# Side-chain replacements in an antibody Fv against the Cerberus CTCK domain

Target, the CTCK domain of Xenopus tropicalis Cerberus: CKTLPFTQNIVHENCDRMVIQNNLCFGKCISLHVPNQQDRRNTCAHCLPSKFTLNHLALNCTGSNNVVKVVMMVEECACEAHKNN

Starting Fv: VH: QVQLVQSGAEVKKPGSSVKVSCKASGGSISNSVISWVRQAPGQGLEWMGWILVKLGIANYAQKFQGRVIITADESSNTAYMELNSLKSEDTAVYYCAKTKVTGLTPNSWELIDDSEIWGQGTMVTVSS VL: DIVLTQTPLSLPVSLGDQASISCRSSQSLPPLLAQLLTHWYLQKPGQSPKLLIYKASNRASGVPDRFSGSGSGTDFTLKISRVEAEDLGVYFCSQYTQKPHPTFGAGTKLELK

Folding the sequences together gives this model.
Amino acid sequence: CKTLPFTQNIVHENCDRMVIQNNLCFGKCISLHVPNQQDRRNTCAHCLPSKFTLNHLALNCTGSNNVVKVVMMVEECACEAHKNN
Amino acid sequence: QVQLVQSGAEVKKPGSSVKVSCKASGGSISNSVISWVRQAPGQGLEWMGWILVKLGIANYAQKFQGRVIITADESSNTAYMELNSLKSEDTAVYYCAKTKVTGLTPNSWELIDDSEIWGQGTMVTVSS
Amino acid sequence: DIVLTQTPLSLPVSLGDQASISCRSSQSLPPLLAQLLTHWYLQKPGQSPKLLIYKASNRASGVPDRFSGSGSGTDFTLKISRVEAEDLGVYFCSQYTQKPHPTFGAGTKLELK
């Protein structure tokens, strides 16, 4: 599970496109399925951002409808169990 | 009409933990950021952290890093803030606030600022 | 972290007065971004804070037009053209950093003389 550099397009309707350099998470993670255990919880780890910063990007838009996007700038990736539902 | 209802007041001893709940009614927390802000008696507002509920991404103020855990449960429409290793200076009213997001992708979003609403606050008193 | 300096900390007024509250950020952001990340809140006595002005100059839903916000760079201002009794309370400015941690000013208490 590792970072992979990519060029990200930030798009919003009626706004100028913004191009940034970012990383995505790539690689294998272990899934655990334990049959016939007392606790029947299975875990499925995903290659997800483990260290990141968040960045505000202001997009120039037609009229006075300028917007700000929050973008995750990925720095490190790790295998993590999915903790939401 | 969306409302946030927080759990009741708590009195805690130093060194213990508190977990405050924030339940939304009239709207879902799923496409939202839930922020936690506290206010000591007679003092200003202090941001503790937020969670982007759909992605489970939490962000914490450096002062609270390692002591605070912010979580959300979409099925119960409830967010939680747990503060560990309580001290007397943690005596404060704790607020949750909800702001809708739009344009949500795995790594980007936009806040709808005019959607922000606040809970009623939860008084946490830490005394021996 | 950034520091938001509000002046004055206490603002005694008579009803009908014009009021002006200043917020100065220790952070220098590009001008458009600084505007988009700056907000104002009102906390009335015994109540939770409520959003008043967002993105420096936009009134939140239900906020009367006697409230106006302005500013750029590091200096932001909230004005009330004619103070009414319901406007009394503590006003906070807020600014997100570029690494989006919201911060708050210390507050300005608007109170009757």
């Amino acid at each position: 599970c590792k970072t992979l550099p990519f060029t990200q397009n930030i798009v919003h309707e009626n706004c100028d496109r913004m191009v940034i350099q970012n990383n995505l998470c790539f690689g294998k993670c272990i899934s655990l399925h334990v049959p016939n255990q007392q606790d029947r919880r299975n875990t499925c780890a995903h290659c997800l951002p483990s260290k990141f910063t968040l960045n505000h990007l202001a997009l120039n838009c037609t009229g006075s409808n300028n917007v700000v996007k929050v973008v995750m700038m990925v720095e490190e990736c790790a295998c993590e169990a999915h903790k939401n539902n | 009409q969306v409302q946030l209802v927080q759990s009741g007041a708590e009195v805690k001893k130093p060194g213990s933990s508190v977990k405050v709940s924030c339940k939304a009614s009239g709207g879902s927390i799923s496409n939202s950021v839930i922020s936690w802000v506290r206010q000591a008696p007679g003092q200003g507002l202090e941001w503790m952290g937020w969670i982007l509920v759909k992605l489970g991404i939490a962000n914490y103020a450096q002062k609270f890093q390692g002591r605070v855990i912010i979580t959300a449960d979409e099925s119960s429409n409830t967010a939680y803030m747990e503060l560990n290793s309580l001290k007397s200076e943690d005596t404060a009213v704790y607020y949750c606030a909800k702001t809708k997001v739009t344009g949500l992708t795995p790594n980007s979003w936009e806040l709808i600022d005019d959607s922000e609403i606040w809970g009623q606050g939860t008084m946490v008193t830490v005394s021996s | 972290d950034i520091v938001l300096t509000q002046t004055p900390l206490s603002l005694p007024v008579s009803l009908g007065d014009q009021a002006s509250i200043s917020c100065r950020s220790s952070q220098s952001l590009p001008p458009l971004l600084a505007q988009l990340l700056t907000h104002w809140y009102l906390q009335k006595p015994g109540q939770s804070p409520k959003l008043l002005i967002y993105k420096a100059s936009n009134r939140a839903s239900g906020v009367p037009d006697r409230f106006s916000g302005s500013g750029s760079g590091t200096d932001f201002t909230l004005k009330i053209s004619r103070v009414e009794a319901e406007d009394l309370g503590v006003y906070f400015c807020s600014q997100y950093t570029q690494k989006p941690h919201p911060t708050f000013g210390a507050g300005t208490k608007l109170e009757l003389k």

Residues are numbered sequentially along each chain. H: and L: mark the antibody's heavy and light chains, and unprefixed residues belong to the target. All structures and binding outcomes were computed, with no affinity measurements behind them.

The site lay mainly on two stretches of strand, around Leu54 and Val70. CDR-H3 ran alongside the second, forming backbone hydrogen bonds from H:Asn107 to Met72 and from H:Trp109 to Val70, while H:Glu110 made a salt bridge with Lys69. CDR-H2 covered Phe52 and Leu54, and the light chain surrounded His56 and reached Asn66 and Val68. Each trial modified the best design so far, called the parent.

## Trial 1

Replacing L:threonine 97 with serine was predicted to improve binding. Both residues hydrogen-bonded to His56 through their backbone, so the contacts did not explain the gain. The serine was carried forward.

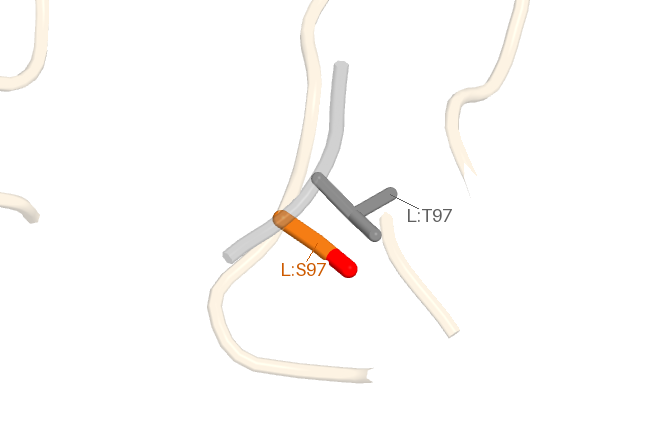
L:threonine 97 to serine, with no target residue near enough to draw; close-ups show old side chains in gray, new ones in orange and target residues in blue. These views use one predicted model apiece and draw its polar contacts as dashes; the text follows the consensus of the predictions, so the two can differ.

## Trial 2

H:serine 108 to glycine, H:tryptophan 109 to leucine, L:leucine 33 to aspartate and L:proline 100 to serine together ranked far lower. No reliable pose emerged. The original residues had covered Val71, Val70, Leu54, His56 and Ala58, so smaller or more polar replacements may have removed too much nonpolar contact.

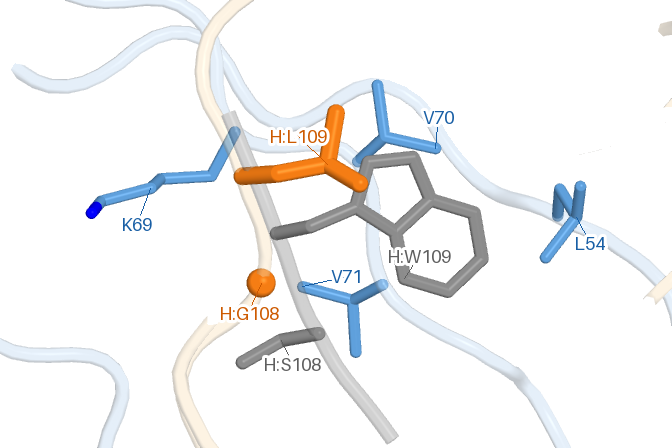
H:tryptophan 109 to leucine and H:serine 108 to glycine, with Leu54, Val70 and Val71.

## Trial 3

The combination of H:asparagine 59 to glutamate, L:leucines 32 and 36 to valine and L:serine 97 to asparagine was far inferior by the score. H:Glu59 settled against Leu54, but the shorter valines loosened their hold on Ala58 and Asn66, and L:Asn97 lost the bond to His56. A weakened light-chain footprint was a plausible cause.

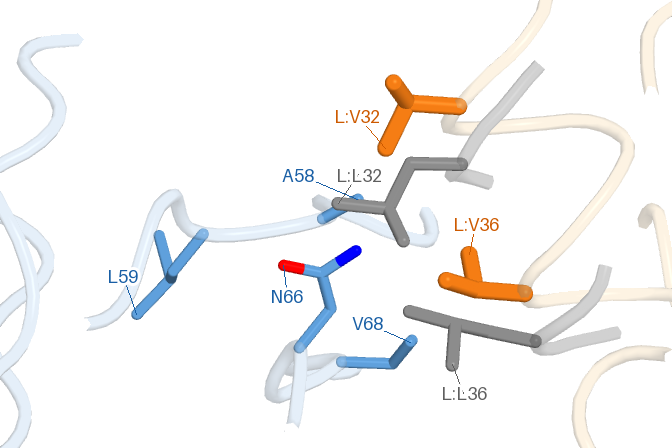
L:leucines 32 and 36 to valine, with Ala58, Asn66 and Val68.

## Trial 4

On its own, L:leucine 36 to tryptophan was predicted to impair binding. The indole lay against Asn66 and Val68, as leucine had, and contacts appeared elsewhere, including L:Leu33 with Val68. These changes left the decline unexplained.

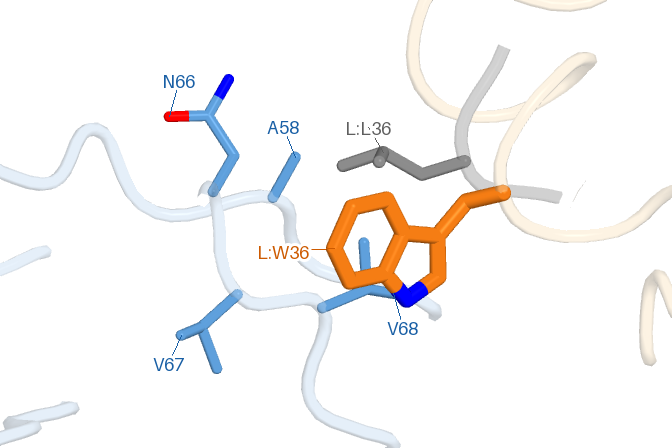
L:leucine 36 to tryptophan, with Asn66 and Val68.

## Trial 5

A design with H:tryptophan 50 to isoleucine, H:serine 108 to isoleucine and H:tryptophan 109 to tyrosine ranked lower. H:Ile108 added Lys69 to its Val71 contact, and H:Tyr109 kept the backbone bond to Val70. However, both tryptophans had covered Leu54, and neither successor packed against it, while L:Leu33 left His56. These losses may have outweighed new contacts from H:Asn59 and H:Leu111.

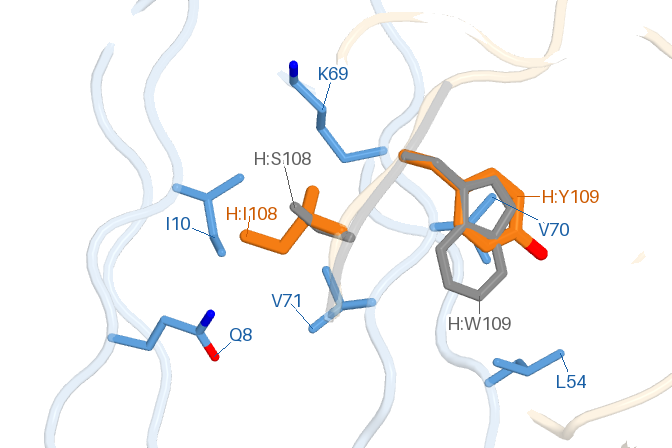
H:tryptophan 109 to tyrosine and H:serine 108 to isoleucine, with Leu54, Lys69, Val70 and Val71.

## Trial 6

L:proline 100 to glutamate left the ranking essentially unchanged. Proline had rested on Leu54, which glutamate only grazed, but neighbouring L:Gln98 gained backbone hydrogen bonding to His56, perhaps in compensation. The parent was retained.

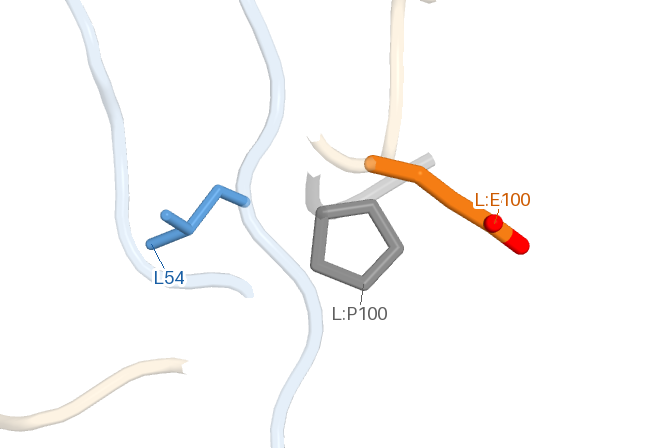
L:proline 100 to glutamate, with Leu54.

## Trial 7

Exchanging L:glutamine 98 for histidine was neutral by the score. Glancing contacts with Leu54, Asn55 and His56 gave way to a backbone bond with Leu54, and H:Trp109 reached Met72. The additions brought no evident benefit, and glutamine stayed.

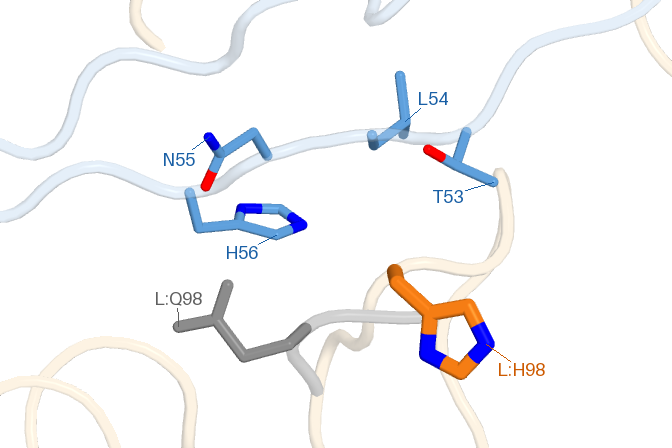
L:glutamine 98 to histidine, with Leu54, Asn55 and His56.

## Trial 8

The single replacement H:asparagine 107 to aspartate was predicted to impair binding severely. Its hydrogen bonds to Gln8 and the Met72 backbone both persisted, so lost contacts were not the explanation. Aspartate has nearly the same shape, but its side chain is charged and cannot donate a hydrogen bond; shielding that charge from water may have been costly.

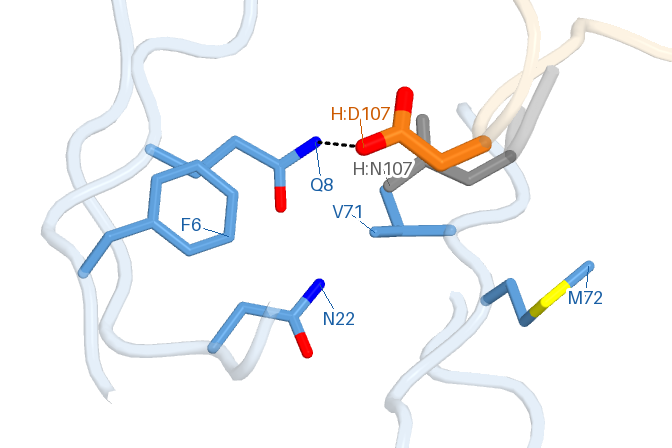
H:asparagine 107 to aspartate, with Gln8 and Met72.

## Trial 9

H:isoleucine 57 to tyrosine, H:glycine 103 to leucine and L:leucine 32 to phenylalanine ranked far lower as a set. The complex could not be modelled with confidence. All three added bulk, respectively near Phe52 and Met72, Lys69, and Ala58 and Asn66, but no individual culprit could be identified.

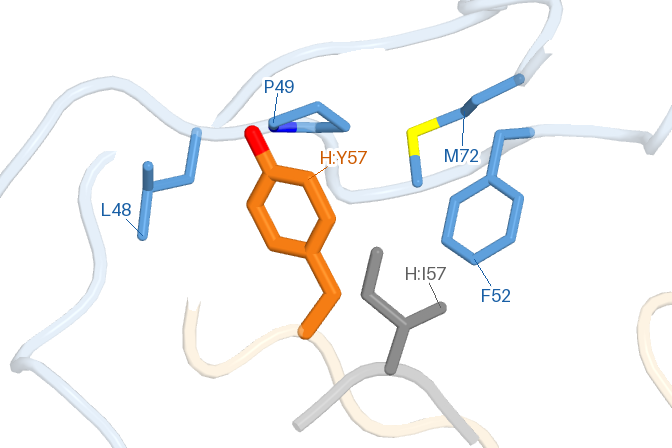
H:isoleucine 57 to tyrosine, with Phe52 and Met72.

## Trial 10

Combining H:tryptophan 109 to leucine, L:leucine 36 to valine, L:glutamine 98 to tyrosine and L:proline 100 to isoleucine gave a far inferior score. The binding mode became uncertain. As in trial 2, the indole spanning Leu54 and Val70 had been removed, which suggested its importance without isolating it.

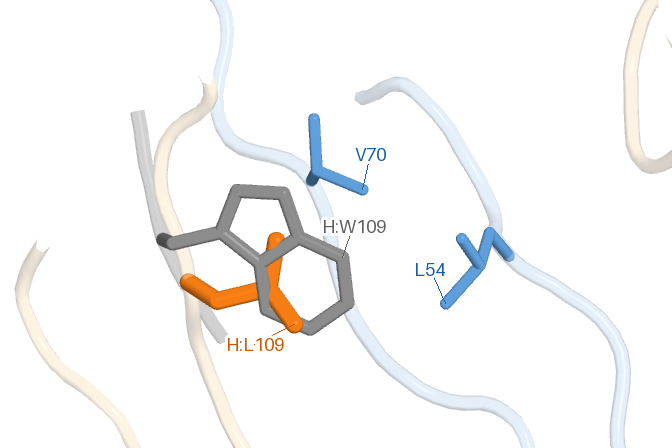
H:tryptophan 109 to leucine, with Leu54 and Val70.

## Trial 11

Together, H:isoleucine 57 to proline, H:glycine 103 to asparagine and H:serine 108 to threonine were predicted to improve binding. H:Pro57 kept Phe52 but gave up Met72, and H:Asn103 only brushed His12 and Lys69. H:Thr108 remained on Val71, where its extra methyl group and preference for extended backbone may have helped. Credit could not be divided, and all three entered the parent.

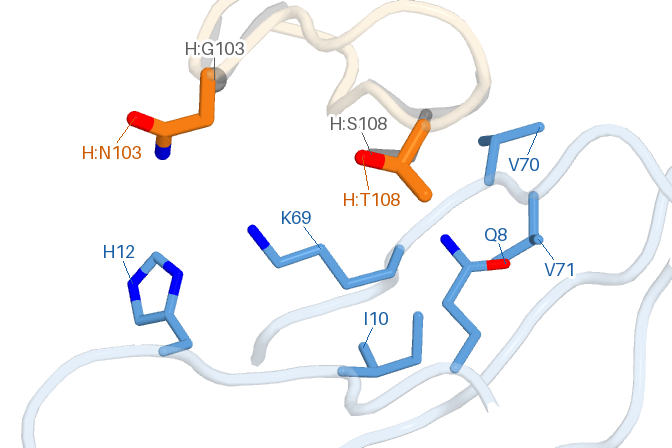
H:serine 108 to threonine and H:glycine 103 to asparagine, with His12, Lys69 and Val71.

## Trial 12

With H:alanine 58 to valine, the design ranked level with the parent. Either side chain made only marginal contact with Phe52, consistent with a peripheral position. Alanine was kept.

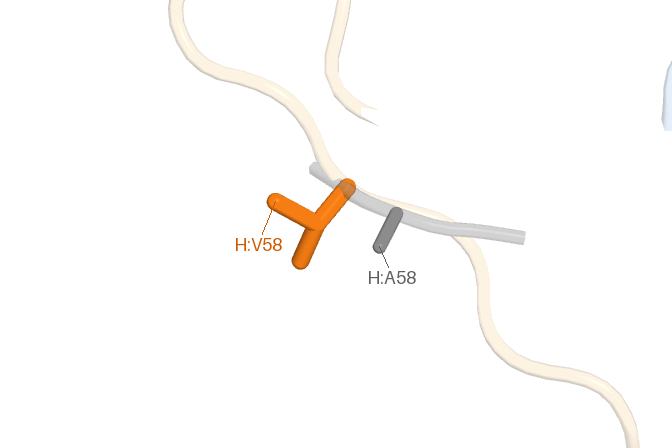
H:alanine 58 to valine, with no target residue close enough to show.

## Trial 13

H:alanine 58 to arginine, H:threonine 108 to glycine and L:leucine 37 to lysine were jointly predicted to impair binding greatly. H:Arg58 remained peripheral, but H:Gly108 had no side chain to cover Val71, L:Lys37 shifted from His56 to Val68, and H:Pro57 lost Phe52. Packing thus weakened on both strands, a likely source of the decline.

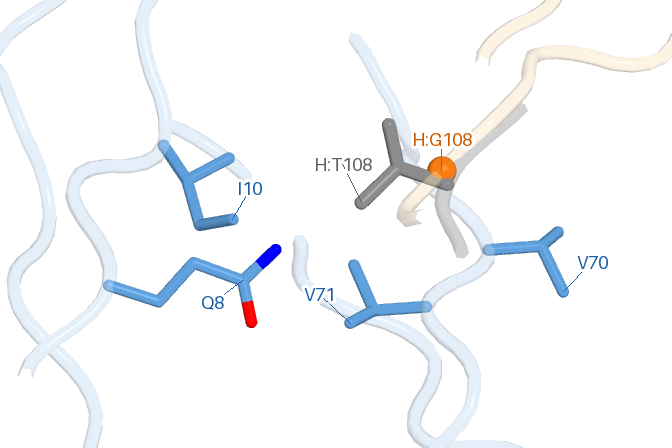
H:threonine 108 to glycine, with Val70 and Val71.

## Trial 14

The score was far inferior after H:proline 57 to asparagine, H:alanine 58 to phenylalanine, H:tryptophan 109 to methionine and L:leucine 33 to tryptophan. No dependable complex was obtained. The replacements altered residues covering Phe52, Leu54, Val70 and His56 at once; flexible methionine may have been a poor substitute for the broad indole.

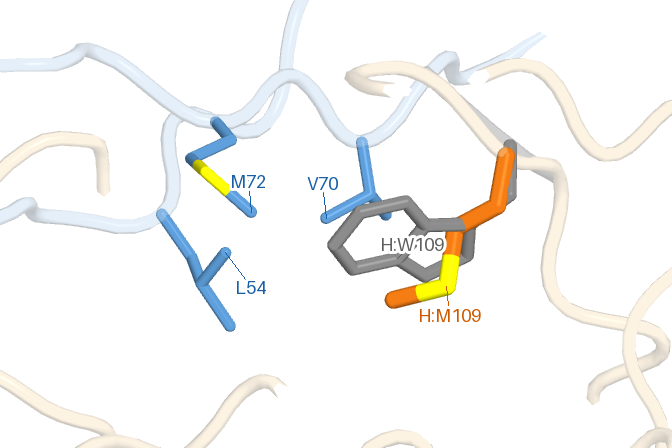
H:tryptophan 109 to methionine, with Leu54, Val70 and Met72.

## Trial 15

Changing H:proline 57 to alanine, H:leucine 104 to isoleucine and H:threonine 108 to glutamate lowered the ranking sharply. The pose was again unresolved. H:Leu104 had made no stable contact, so suspicion fell more on reduced coverage of Phe52 or on placing a charge beside nonpolar Val71.

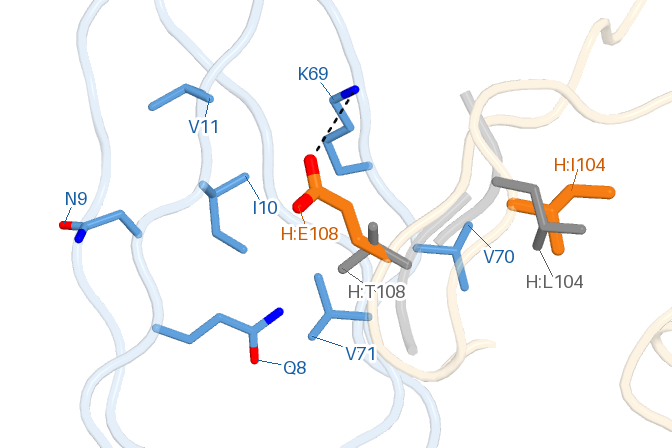
H:threonine 108 to glutamate and H:leucine 104 to isoleucine, with Ile10, Val70 and Val71.

## Trial 16

H:tryptophan 50 to methionine, L:leucine 36 to tryptophan, L:lysine 99 to arginine and L:proline 102 to isoleucine proved superior by the score. H:Met50 preserved contact with Leu54, and L:Trp36 with Asn66 and Val68, while L:Ile102 stayed clear of the target. L:Arg99 formed a salt bridge with Glu75, where lysine had made no lasting contact. Elsewhere, H:Asn59 bonded to the Phe52 backbone, H:Leu111 reached Val70 and L:Leu33 reached Val68.

The salt bridge was a plausible contributor, though never tested separately. Since L:Trp36 alone had ranked lower in trial 4, it either depended on context or was offset by its companions. All four were carried forward.

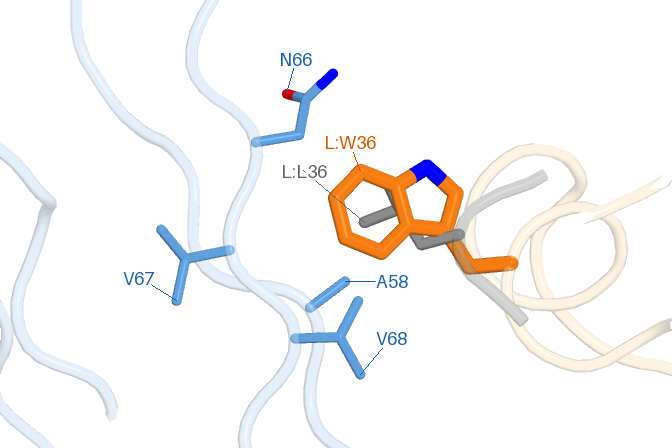
L:leucine 36 to tryptophan, with Asn66 and Val68.

## Trial 17

H:proline 57 to methionine made no appreciable difference to predicted binding. The longer chain added Leu48, Pro49 and Met72 to the Phe52 contact, perhaps at the cost of ordering a flexible side chain. Proline remained.

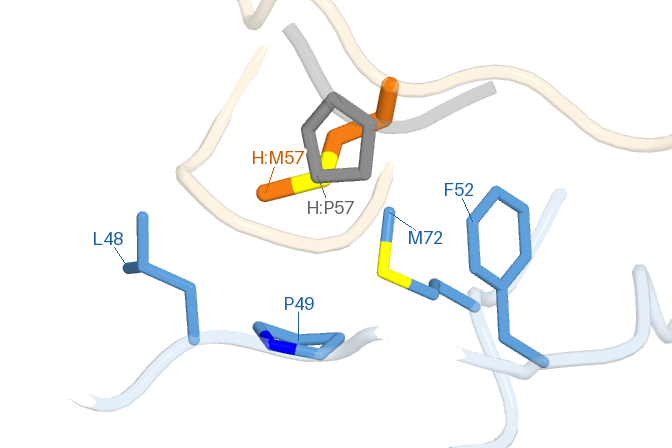
H:proline 57 to methionine, with Leu48, Pro49, Phe52 and Met72.

## Trial 18

Replacing L:leucine 32 with phenylalanine, L:leucine 33 with asparagine and L:histidine 101 with asparagine gave a much lower rank. L:Phe32 lost Asn66, and polar L:Asn33 left His56 and Val68. L:Asn101 traded packing on Leu54 for a bond to its backbone and contact with His56. H:Glu110 also lost its His12 hydrogen bond and Lys69 salt bridge, suggesting that the disturbance had spread across the interface.

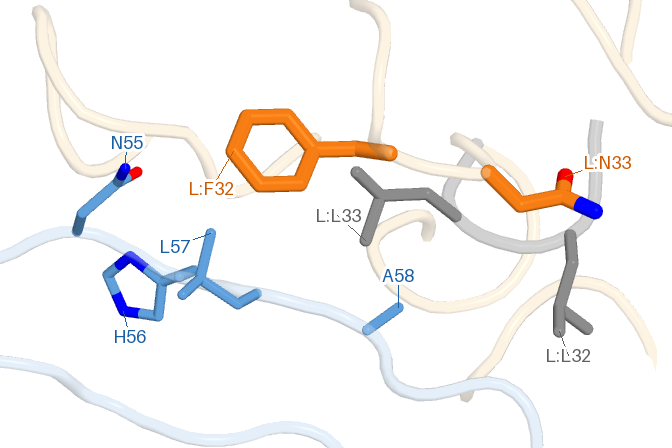
L:leucine 33 to asparagine and L:leucine 32 to phenylalanine, with His56 and Ala58 and the old binder overlaid on the new pose.

## The resulting design

The best design came from trial 16 and included the replacements of trials 1 and 11. It ranked far higher than the start, with a confidently predicted interface.

Final Fv: VH: QVQLVQSGAEVKKPGSSVKVSCKASGGSISNSVISWVRQAPGQGLEWMGMILVKLGPANYAQKFQGRVIITADESSNTAYMELNSLKSEDTAVYYCAKTKVTNLTPNTWELIDDSEIWGQGTMVTVSS VL: DIVLTQTPLSLPVSLGDQASISCRSSQSLPPLLAQWLTHWYLQKPGQSPKLLIYKASNRASGVPDRFSGSGSGTDFTLKISRVEAEDLGVYFCSQYSQRPHITFGAGTKLELK

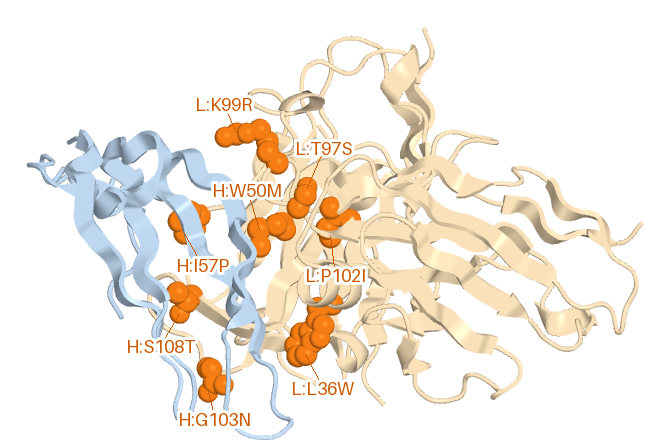
The final complex, with the target pale blue, the binder pale orange and side chains differing from the start as orange spheres.

The predictions favored a CDR-H3 paired with the backbone of Val70 and Met72. This meant neutral asparagine at H:107 beside Gln8, a small uncharged residue such as threonine at H:108 on Val71, and tryptophan at H:109 across Leu54 and Val70. Nonpolar side chains at H:50 and H:57 covered Leu54 and Phe52, while leucines at L:32, L:33 and L:37 covered Asn66, Val68 and His56. The charged pairs were H:Glu110 with Lys69 and L:Arg99 with Glu75.

Aspartate at H:107 was the clearest replacement to avoid. Glycine or glutamate at H:108, loss of H:Trp109 and polar replacements of the CDR-L1 leucines were also disfavored, though only in combinations. Extra contacts alone did not reliably improve predicted binding.